Side-chain preferences at a minibinder interface with an AraC/XylS-type domain

The surface covered by the binder is a largely helical patch on the HTH araC/xylS-type domain-containing protein from Mesorhizobium. It combines exposed leucine, isoleucine and proline side chains with small polar serines and positively charged lysine and arginine. The binder is a 90-residue miniprotein that meets this patch with its strands and loops.

Target sequence: MERLFAAHVHMPPVRHYLRIGVAHAKRLIEGTSMPIIDIAMACGFLSPSHFAKCFRTFNGLSPQQCRATTPAWI

Starting binder sequence: SNLIIEIEEVGPDMPGLLFAASIVDEEGNEYYLDIFDENGKPIAKFAKLTKGGSKRYTEIISKSTLEKIKTDRKFLERFVKELIKKLNQQ

This is the structural model for those sequences.
């Protein structure tokens, strides 16, 4: 059946919301000294382990590794 | 009943967190185990991811139980299976 010509807005699945949350968390890890556990809660994750799993899935490294490898060079 | 358990890195930038793991069962259900230090007592917080949020279970554990969780993979697997049972009894 033909769809409307207007842009189709698909409701973001939970996975897409988590990807957006991880991107926000990464910016906070890179740009602040905020404790990682607080970043996880501020970005709406269920728990630190949920955050860590999601973060690894989308970035390929742990939040701790991300902070450890982000130099203060700017 | 096979579980995939991934122990997540815990570091000094996670104050109060003693242990963290993500779990997937044979049906693809996702669970998250976090053990916090709450006033000198390890508190295990267990969550099952659901469509609308999560289903949660919390229990106080001994320090010796925490040590076994950290060092004995078979003990960890049994512990998680018990948590799944307790969640299902709610």
């Amino acid at each position: 059946m033909e769809r409307l010509f207007a842009a189709h807005v698909h409701m973001p699945p939970v996975r897409h919301y988590l990807r957006i949350g991880v991107a926000h968390a990464k910016r906070l890890i890179e740009g602040t000294s905020m404790p990682i556990i607080d970043i996880a809660m501020a970005c709406g994750f269920l728990s630190p382990s949920h955050f860590a799993k999601c973060f690894r899935t989308f970035n390929g490294l742990s939040p701790q590794q991300c902070r450890a490898t982000t130099p203060a060079w700017i | 009943s096979n579980l995939i358990i991934e122990i997540e890195e815990v570091g000094p930038d996670m104050p109060g967190l003693l242990f963290a793991a993500s779990i997937v069962d044979e049906e693809g259900n996702e669970y998250y185990l976090d053990i916090f230090d709450e006033n000198g007592k390890p508190i295990a917080k267990f969550a099952k991811l659901t469509k609308g949020g999560s289903k949660r279970y919390t229990e106080i554990i001994s320090k010796s139980t925490l040590e076994k969780i950290k060092t004995d993979r078979k003990f960890l697997e049994r512990f998680v299976k018990e948590l799944i049972k307790k969640l299902n009894q709610q």

All structures here, and every gain or loss in binding, come from computation and have not been checked by experiment. Target residues are always labelled as such, and all others belong to the binder. Each candidate is made from and compared with the working design, the best found up to that point, and its mutations are carried forward only if it does better.

In the starting model, Asp34 hydrogen-bonds to target Ser47 and Ser49, while Tyr32 lies against target Ser49, His50 and Lys53. Glu6 and Glu8 form salt bridges with target Arg56, and Asp13 forms one with target Arg67.

The first candidate has proline in place of Asp13 and valine in place of Arg56, and it underperforms in silico. Asp13 supplies a backbone hydrogen bond to target Ile36 as well as its salt bridge, and the binder's Arg56 bonds to the backbone of target Leu46. Neither replacement keeps a lasting contact. Val10 gains contact with target Pro48, but Glu9 loses its bond to target Ser62.

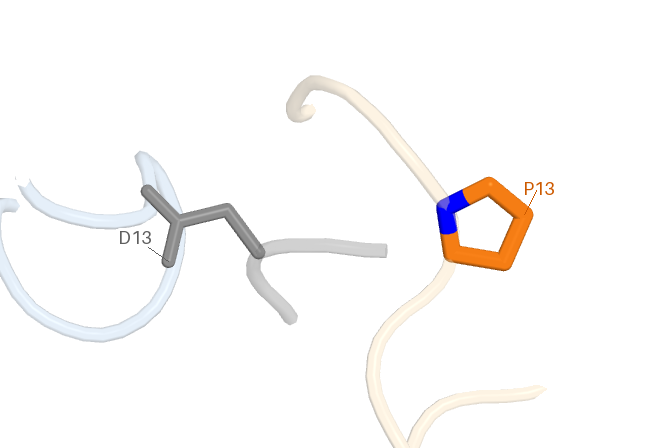
Proline (orange) in place of Asp13 (gray), with the old binder laid onto the new pose and no target residue, blue in other close-ups, near enough to draw. Throughout, dashed lines are the polar contacts of just the one model drawn; the text goes by what most predictions agree on, which may be fewer bonds.

With leucine in place of Asp13 and methionine in place of Leu33, predicted affinity decreases sharply. Leu13 still rests against target Ile36, but lacks the backbone bond and cannot pair with the charge of target Arg67. Residue 33 only grazes target Ser49 either way, so the visible losses lie at position 13.

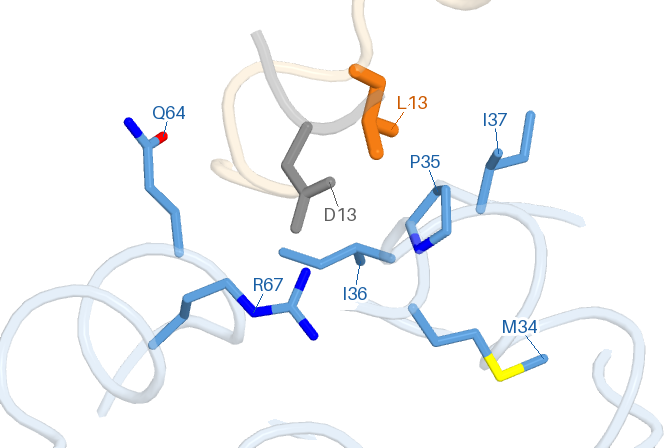
Leucine in place of Asp13, with target Met34, Pro35, Ile36, Ile37, Gln64 and Arg67.

Aspartate in place of Glu8 and valine in place of Glu9 give a poorer predicted binder. The shorter Asp8 keeps the salt bridge to target Arg56 but gives up contact with target Ser49, Ala52 and Lys53. Val9 bonds through its backbone to target Gln64 and loses the hydrogen bond to target Ser62. Reach may therefore matter in this loop alongside charge.

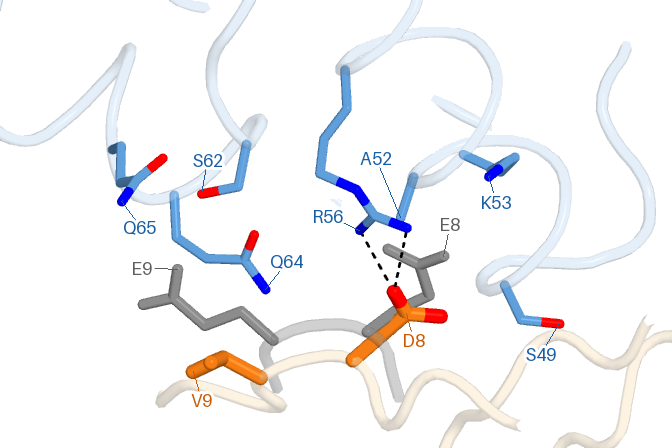
Aspartate in place of Glu8 and valine in place of Glu9, with target Ser49, Ala52, Lys53, Arg56, Ser62 and Gln64.

A candidate with tyrosine in place of Asp34 and methionine in place of Phe36 is predicted to bind much more weakly. In the working design, Asp34 bonds to target Ser47 and to both the side chain and backbone of target Ser49, while Phe36 covers target Pro48. The candidate cannot be placed reliably, but a bulky ring seems ill suited to the role of a compact carboxylate.

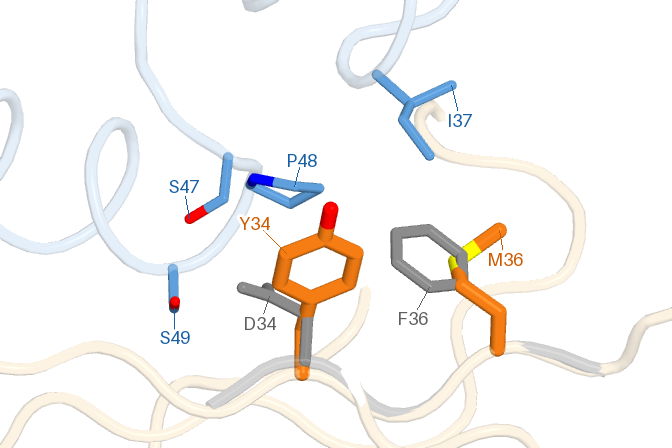
Tyrosine in place of Asp34 and methionine in place of Phe36, laid onto the earlier pose beside target Ile37, Ser47, Pro48 and Ser49.

With tyrosine in place of Met14 and histidine in place of Asp34, the modelled interface deteriorates severely. Met14 ordinarily lies against target Ile36, and the new contacts are unknown because no dependable binding arrangement emerges. Removal of Asp34 is shared with the previous candidate, which implicates its hydrogen bonds without isolating them.

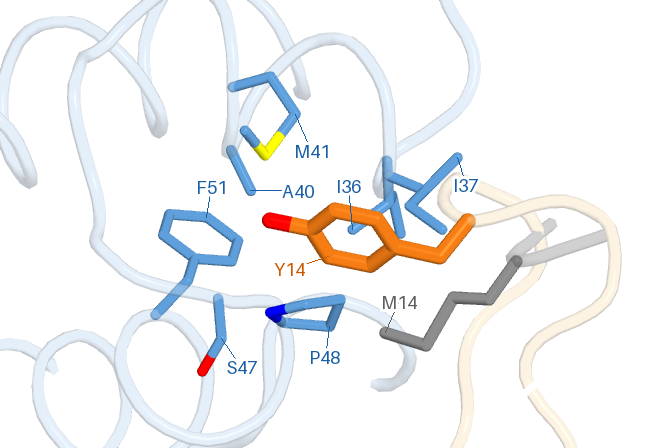
Tyrosine in place of Met14, laid onto the earlier pose near target Ile36, Ile37, Pro48 and Phe51.

A candidate with phenylalanine in place of Tyr32 and leucine in place of Thr50 outperforms the working design in silico. Phe32 retains the contacts with target Ser49, His50 and Lys53 and adds target Leu46, whose nonpolar side chain may suit a ring without a hydroxyl. Glu30 takes over from Glu6 in pairing with target Lys53. Residue 50 has no persistent target contact in either form, though an indirect contribution is possible. Both mutations enter the working design.

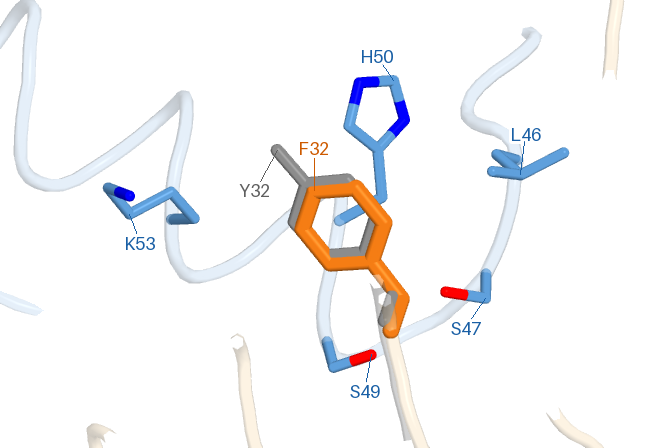
Phenylalanine in place of Tyr32, with target Leu46, Ser47, Ser49, His50 and Lys53.

Histidine in place of Glu9 and asparagine in place of Asp13 yield a far poorer predicted binder. His9 bonds to target Gln64 but not to target Ser62. Asn13 stays on target Ile36 but loses the salt bridge, and target Ile37 loses the contacts it has with Asp13 and Pro15 in the working design. Since asparagine closely matches aspartate in size, the missing charge is a plausible contributor.

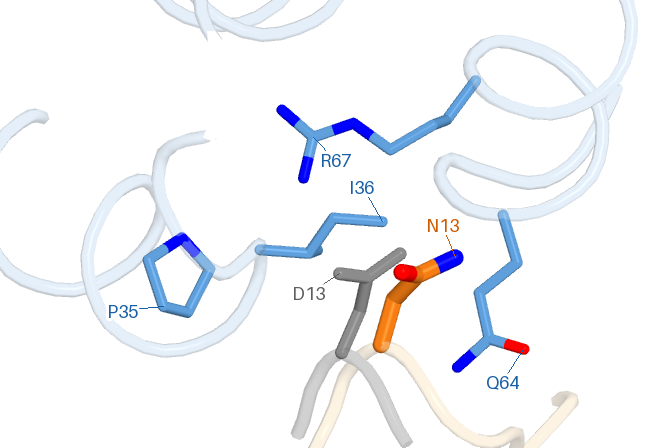
Asparagine in place of Asp13, with target Pro35, Ile36, Gln64 and Arg67.

With arginine in place of Glu8 and alanine in place of Phe32, predicted affinity decreases steeply. The salt bridge to target Arg56 disappears, and Arg8 brings a positive charge close to target Lys53, where repulsion is likely. Ala32 merely brushes target Ser47, giving up the ring's broad contact, and the binder settles in a different pose.

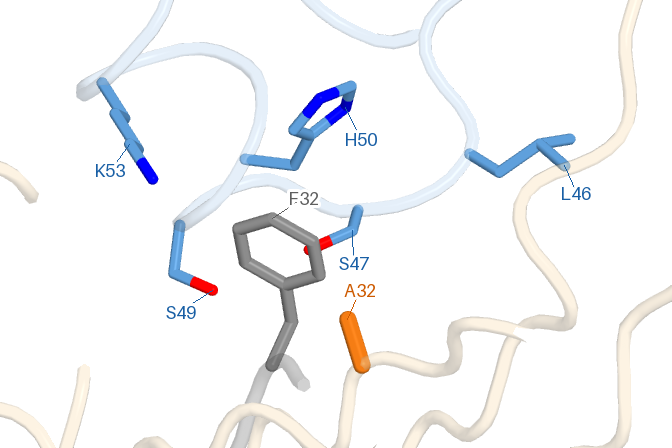
Alanine in place of Phe32, with target Leu46, Ser47, Ser49, His50 and Lys53.

The candidate carrying histidine in place of Glu9 and serine in place of Ala21 is predicted to bind more weakly. Hydrogen bonds from Glu9 to target Ser62 and Gln64 fade to glancing contacts, as does the bond from the Ala21 backbone to target Ser49. Asp13 and Pro15 again let go of target Ile37, suggesting that the disturbance spreads along the loop.

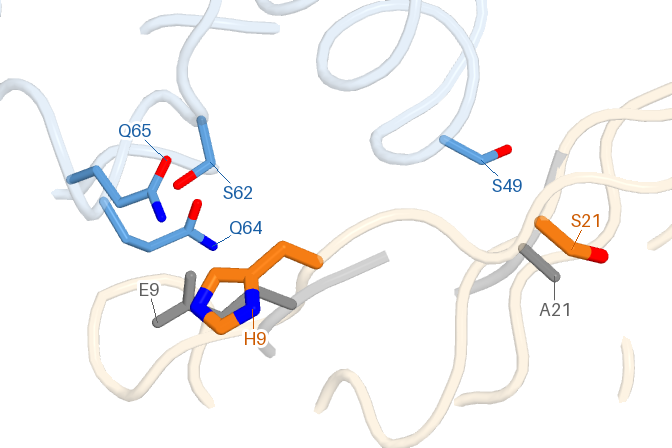
Histidine in place of Glu9 and serine in place of Ala21, with target Ser49, Ser62, Gln64 and Gln65.

With methionine in place of Asp13 and tryptophan in place of Phe36, the modelled interface deteriorates greatly. Met13 touches target Ile36 and Arg67 but forms neither the salt bridge nor the backbone bonds. The larger Trp36 reaches target Ile37 as well as target Pro48, yet Glu8, Met14 and Phe32 each lose a contact. The added bulk apparently does not repay these losses.

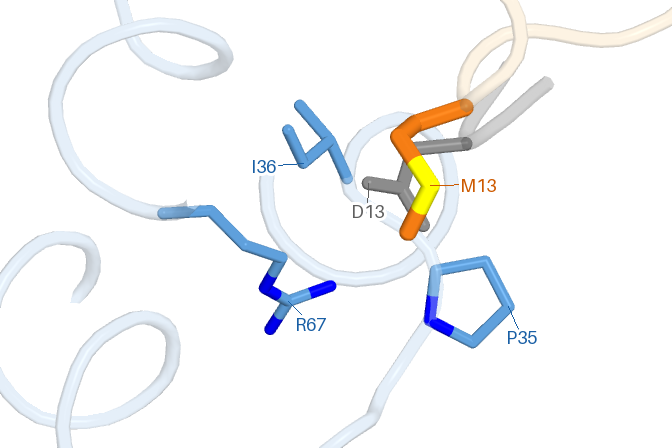
Methionine in place of Asp13, with target Pro35, Ile36 and Arg67.

Serine in place of Ala21, paired with glycine in place of Glu30, underperforms by a wide margin in silico. Glycine removes the carboxylate that pairs with target Lys53 and generally destabilizes strands. Either effect could add to any cost of the serine, but the binder's placement is too uncertain for contacts to explain the result.

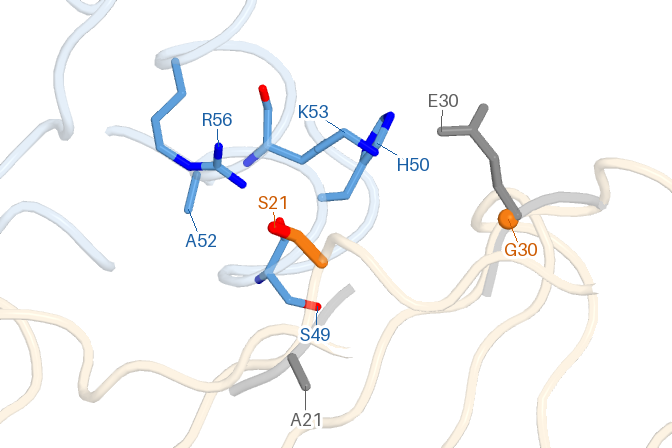
Glycine in place of Glu30 and serine in place of Ala21, laid onto the earlier pose beside target Ser49, His50, Ala52, Lys53 and Arg56.

Histidine in place of Glu9 and tryptophan in place of Ala47 make a much poorer predicted binder. Ala47 sits on a strand against target Leu46, where the largest side chain may not fit, and the bond from Glu9 to target Ser62 is again at risk. Without a trustworthy model of the complex, both explanations remain tentative.

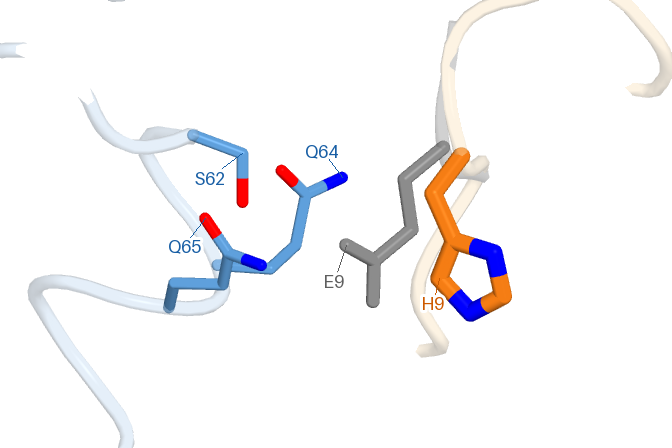
Histidine in place of Glu9, laid onto the earlier pose near target Ser62, Gln64 and Gln65.

With histidine in place of Glu9 and leucine in place of Phe32, predicted affinity decreases greatly. His9 rests on target Gln64 without hydrogen bonds. Leu32 keeps target Ser49 and His50 but misses target Leu46 and Lys53, and Glu6 loses its salt bridge to target Arg56. A nonpolar side chain alone may not replace the breadth of a ring.

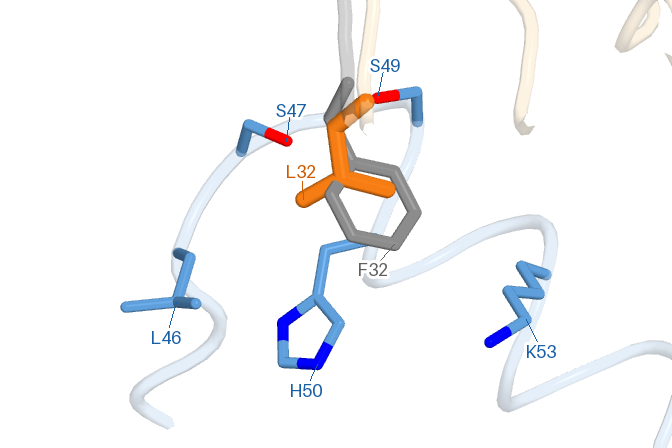
Leucine in place of Phe32, with target Leu46, Ser47, Ser49, His50 and Lys53.

A candidate with tyrosine in place of Phe36 and threonine in place of Ala47 is predicted to bind far more weakly. Both mutations add a hydroxyl where the binder meets nonpolar groups, target Pro48 and Leu46 respectively. Burying such polar atoms could be costly, although no reliable pose is available to show it.

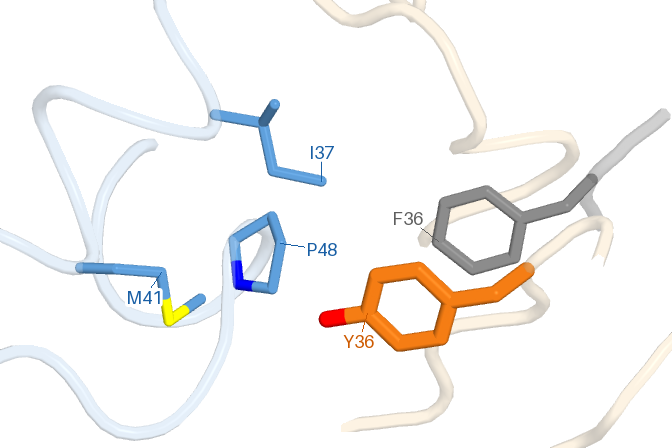
Tyrosine in place of Phe36, with target Ile37, Met41 and Pro48.

With phenylalanine in place of Leu33 and leucine in place of Ala47, the modelled interface improves. Residue 33, formerly just grazing target Ser49, now hydrogen-bonds to it through the backbone, so the ring may act by adjusting its strand. Leu47 offers target Leu46 more nonpolar surface than alanine, while Phe32 and Ser54 withdraw from that residue. Pro15 gains target Pro35, and Glu6 replaces Glu30 at target Lys53. Both mutations join the working design, their contributions unseparated.

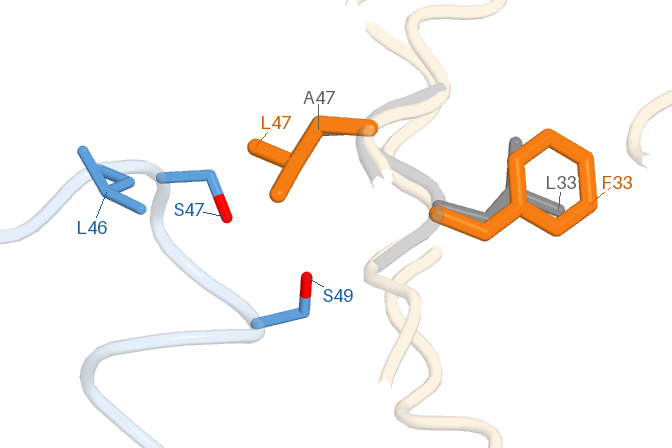
Leucine in place of Ala47 and phenylalanine in place of Leu33, with target Leu46, Ser47 and Ser49.

Phenylalanine in place of Leu17, combined with lysine in place of Arg56, underperforms heavily in silico. Phe17 extends from target Pro48 to target Ile37, but Asp13 loses its backbone bond there and its salt bridge, perhaps through crowding. Lys56 preserves the positive charge without the bond to the backbone of target Leu46, which may need arginine's reach and shape.

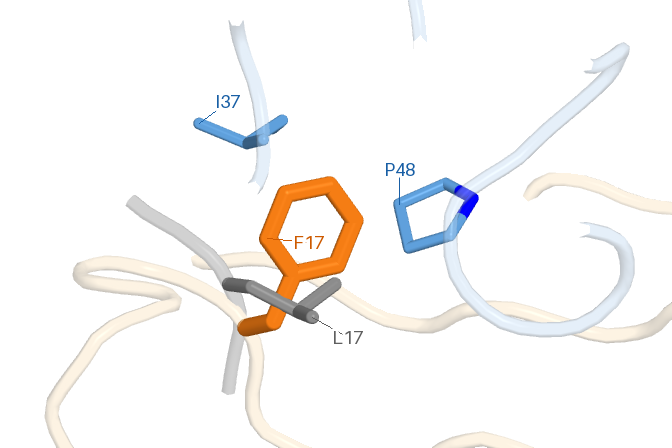
Phenylalanine in place of Leu17, with target Ile37 and Pro48.

Leucine in place of Glu9 and alanine in place of Arg56 give a far poorer predicted binder. Neither side chain can hydrogen-bond, and neither residue stays in contact with the target, so the bonds to target Ser62, Gln64 and Leu46 vanish. Leu49 gains target His50, but Ser22 parts from target Lys53 and Leu47 from target Leu46.

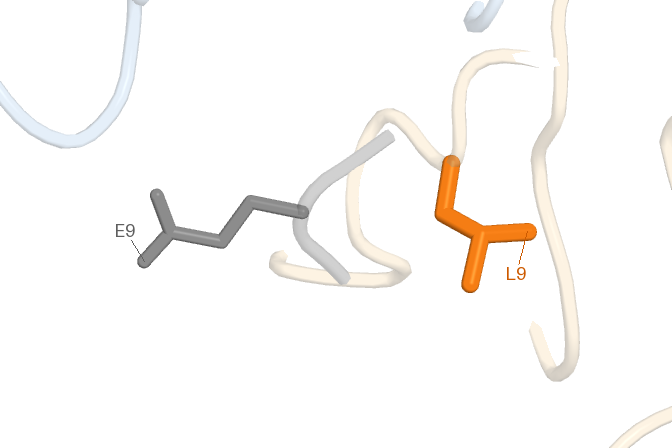
Leucine in place of Glu9, with the old binder laid onto the new pose and no target residue near enough to draw.

With leucine in place of Pro15 and glutamate in place of Asp34, predicted affinity decreases sharply. Pro15 lies against target Pro35 and Ile37 and probably stiffens its loop. Glutamate keeps the charge of Asp34, but its extra carbon may misalign the bonds to target Ser47 and Ser49. The candidate finds no convincing position on the target, leaving the cause open.

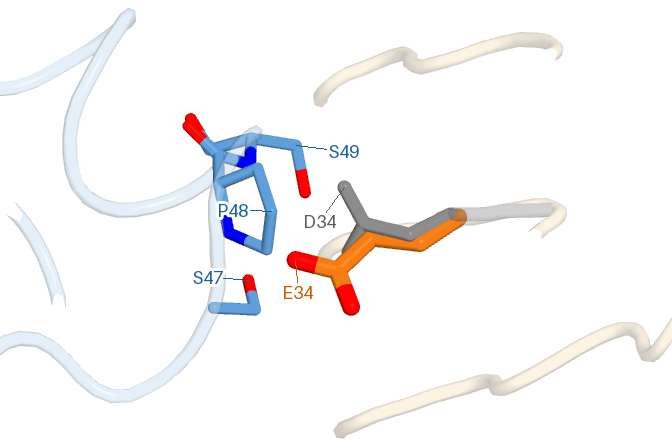
Glutamate in place of Asp34, laid onto the earlier pose beside target Ser47, Pro48 and Ser49.

The best design overall has phenylalanine in place of both Tyr32 and Leu33, and leucine in place of both Ala47 and Thr50. It is a far better predicted binder than the starting design, and its interface is modelled with confidence.

Final binder sequence: SNLIIEIEEVGPDMPGLLFAASIVDEEGNEYFFDIFDENGKPIAKFLKLLKGGSKRYTEIISKSTLEKIKTDRKFLERFVKELIKKLNQQ

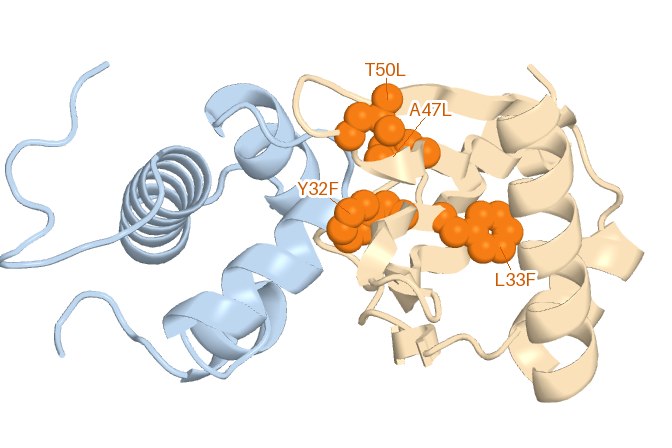
The final complex, with the target pale blue, the binder pale orange and the side chains that differ from the start as orange spheres.

Because mutations come in pairs, preferences at single positions remain inferences. At the centre, the predictions favor aspartate at position 34 for target Ser47 and Ser49, an aromatic ring at 32 across target Ser49, His50 and Lys53, and Phe36 and Leu17 on target Pro48. They also favor a medium-sized nonpolar side chain at 47 against target Leu46, together with Phe33 and its backbone bond to target Ser49.

Around this centre, the predictions favor acidic side chains: Glu6 for target Lys53 and Arg56, Glu8 for target Arg56, Glu9 for target Ser62, and Asp13 for target Arg67, in a loop whose backbone bonds to target Ile36 and Ile37. They also favor keeping the binder's Arg56 on the backbone of target Leu46. They weigh against neutralizing or reversing the acidic charges, enlarging Asp34, shrinking the ring at 32, and placing hydroxyls or tryptophan at positions 36 and 47.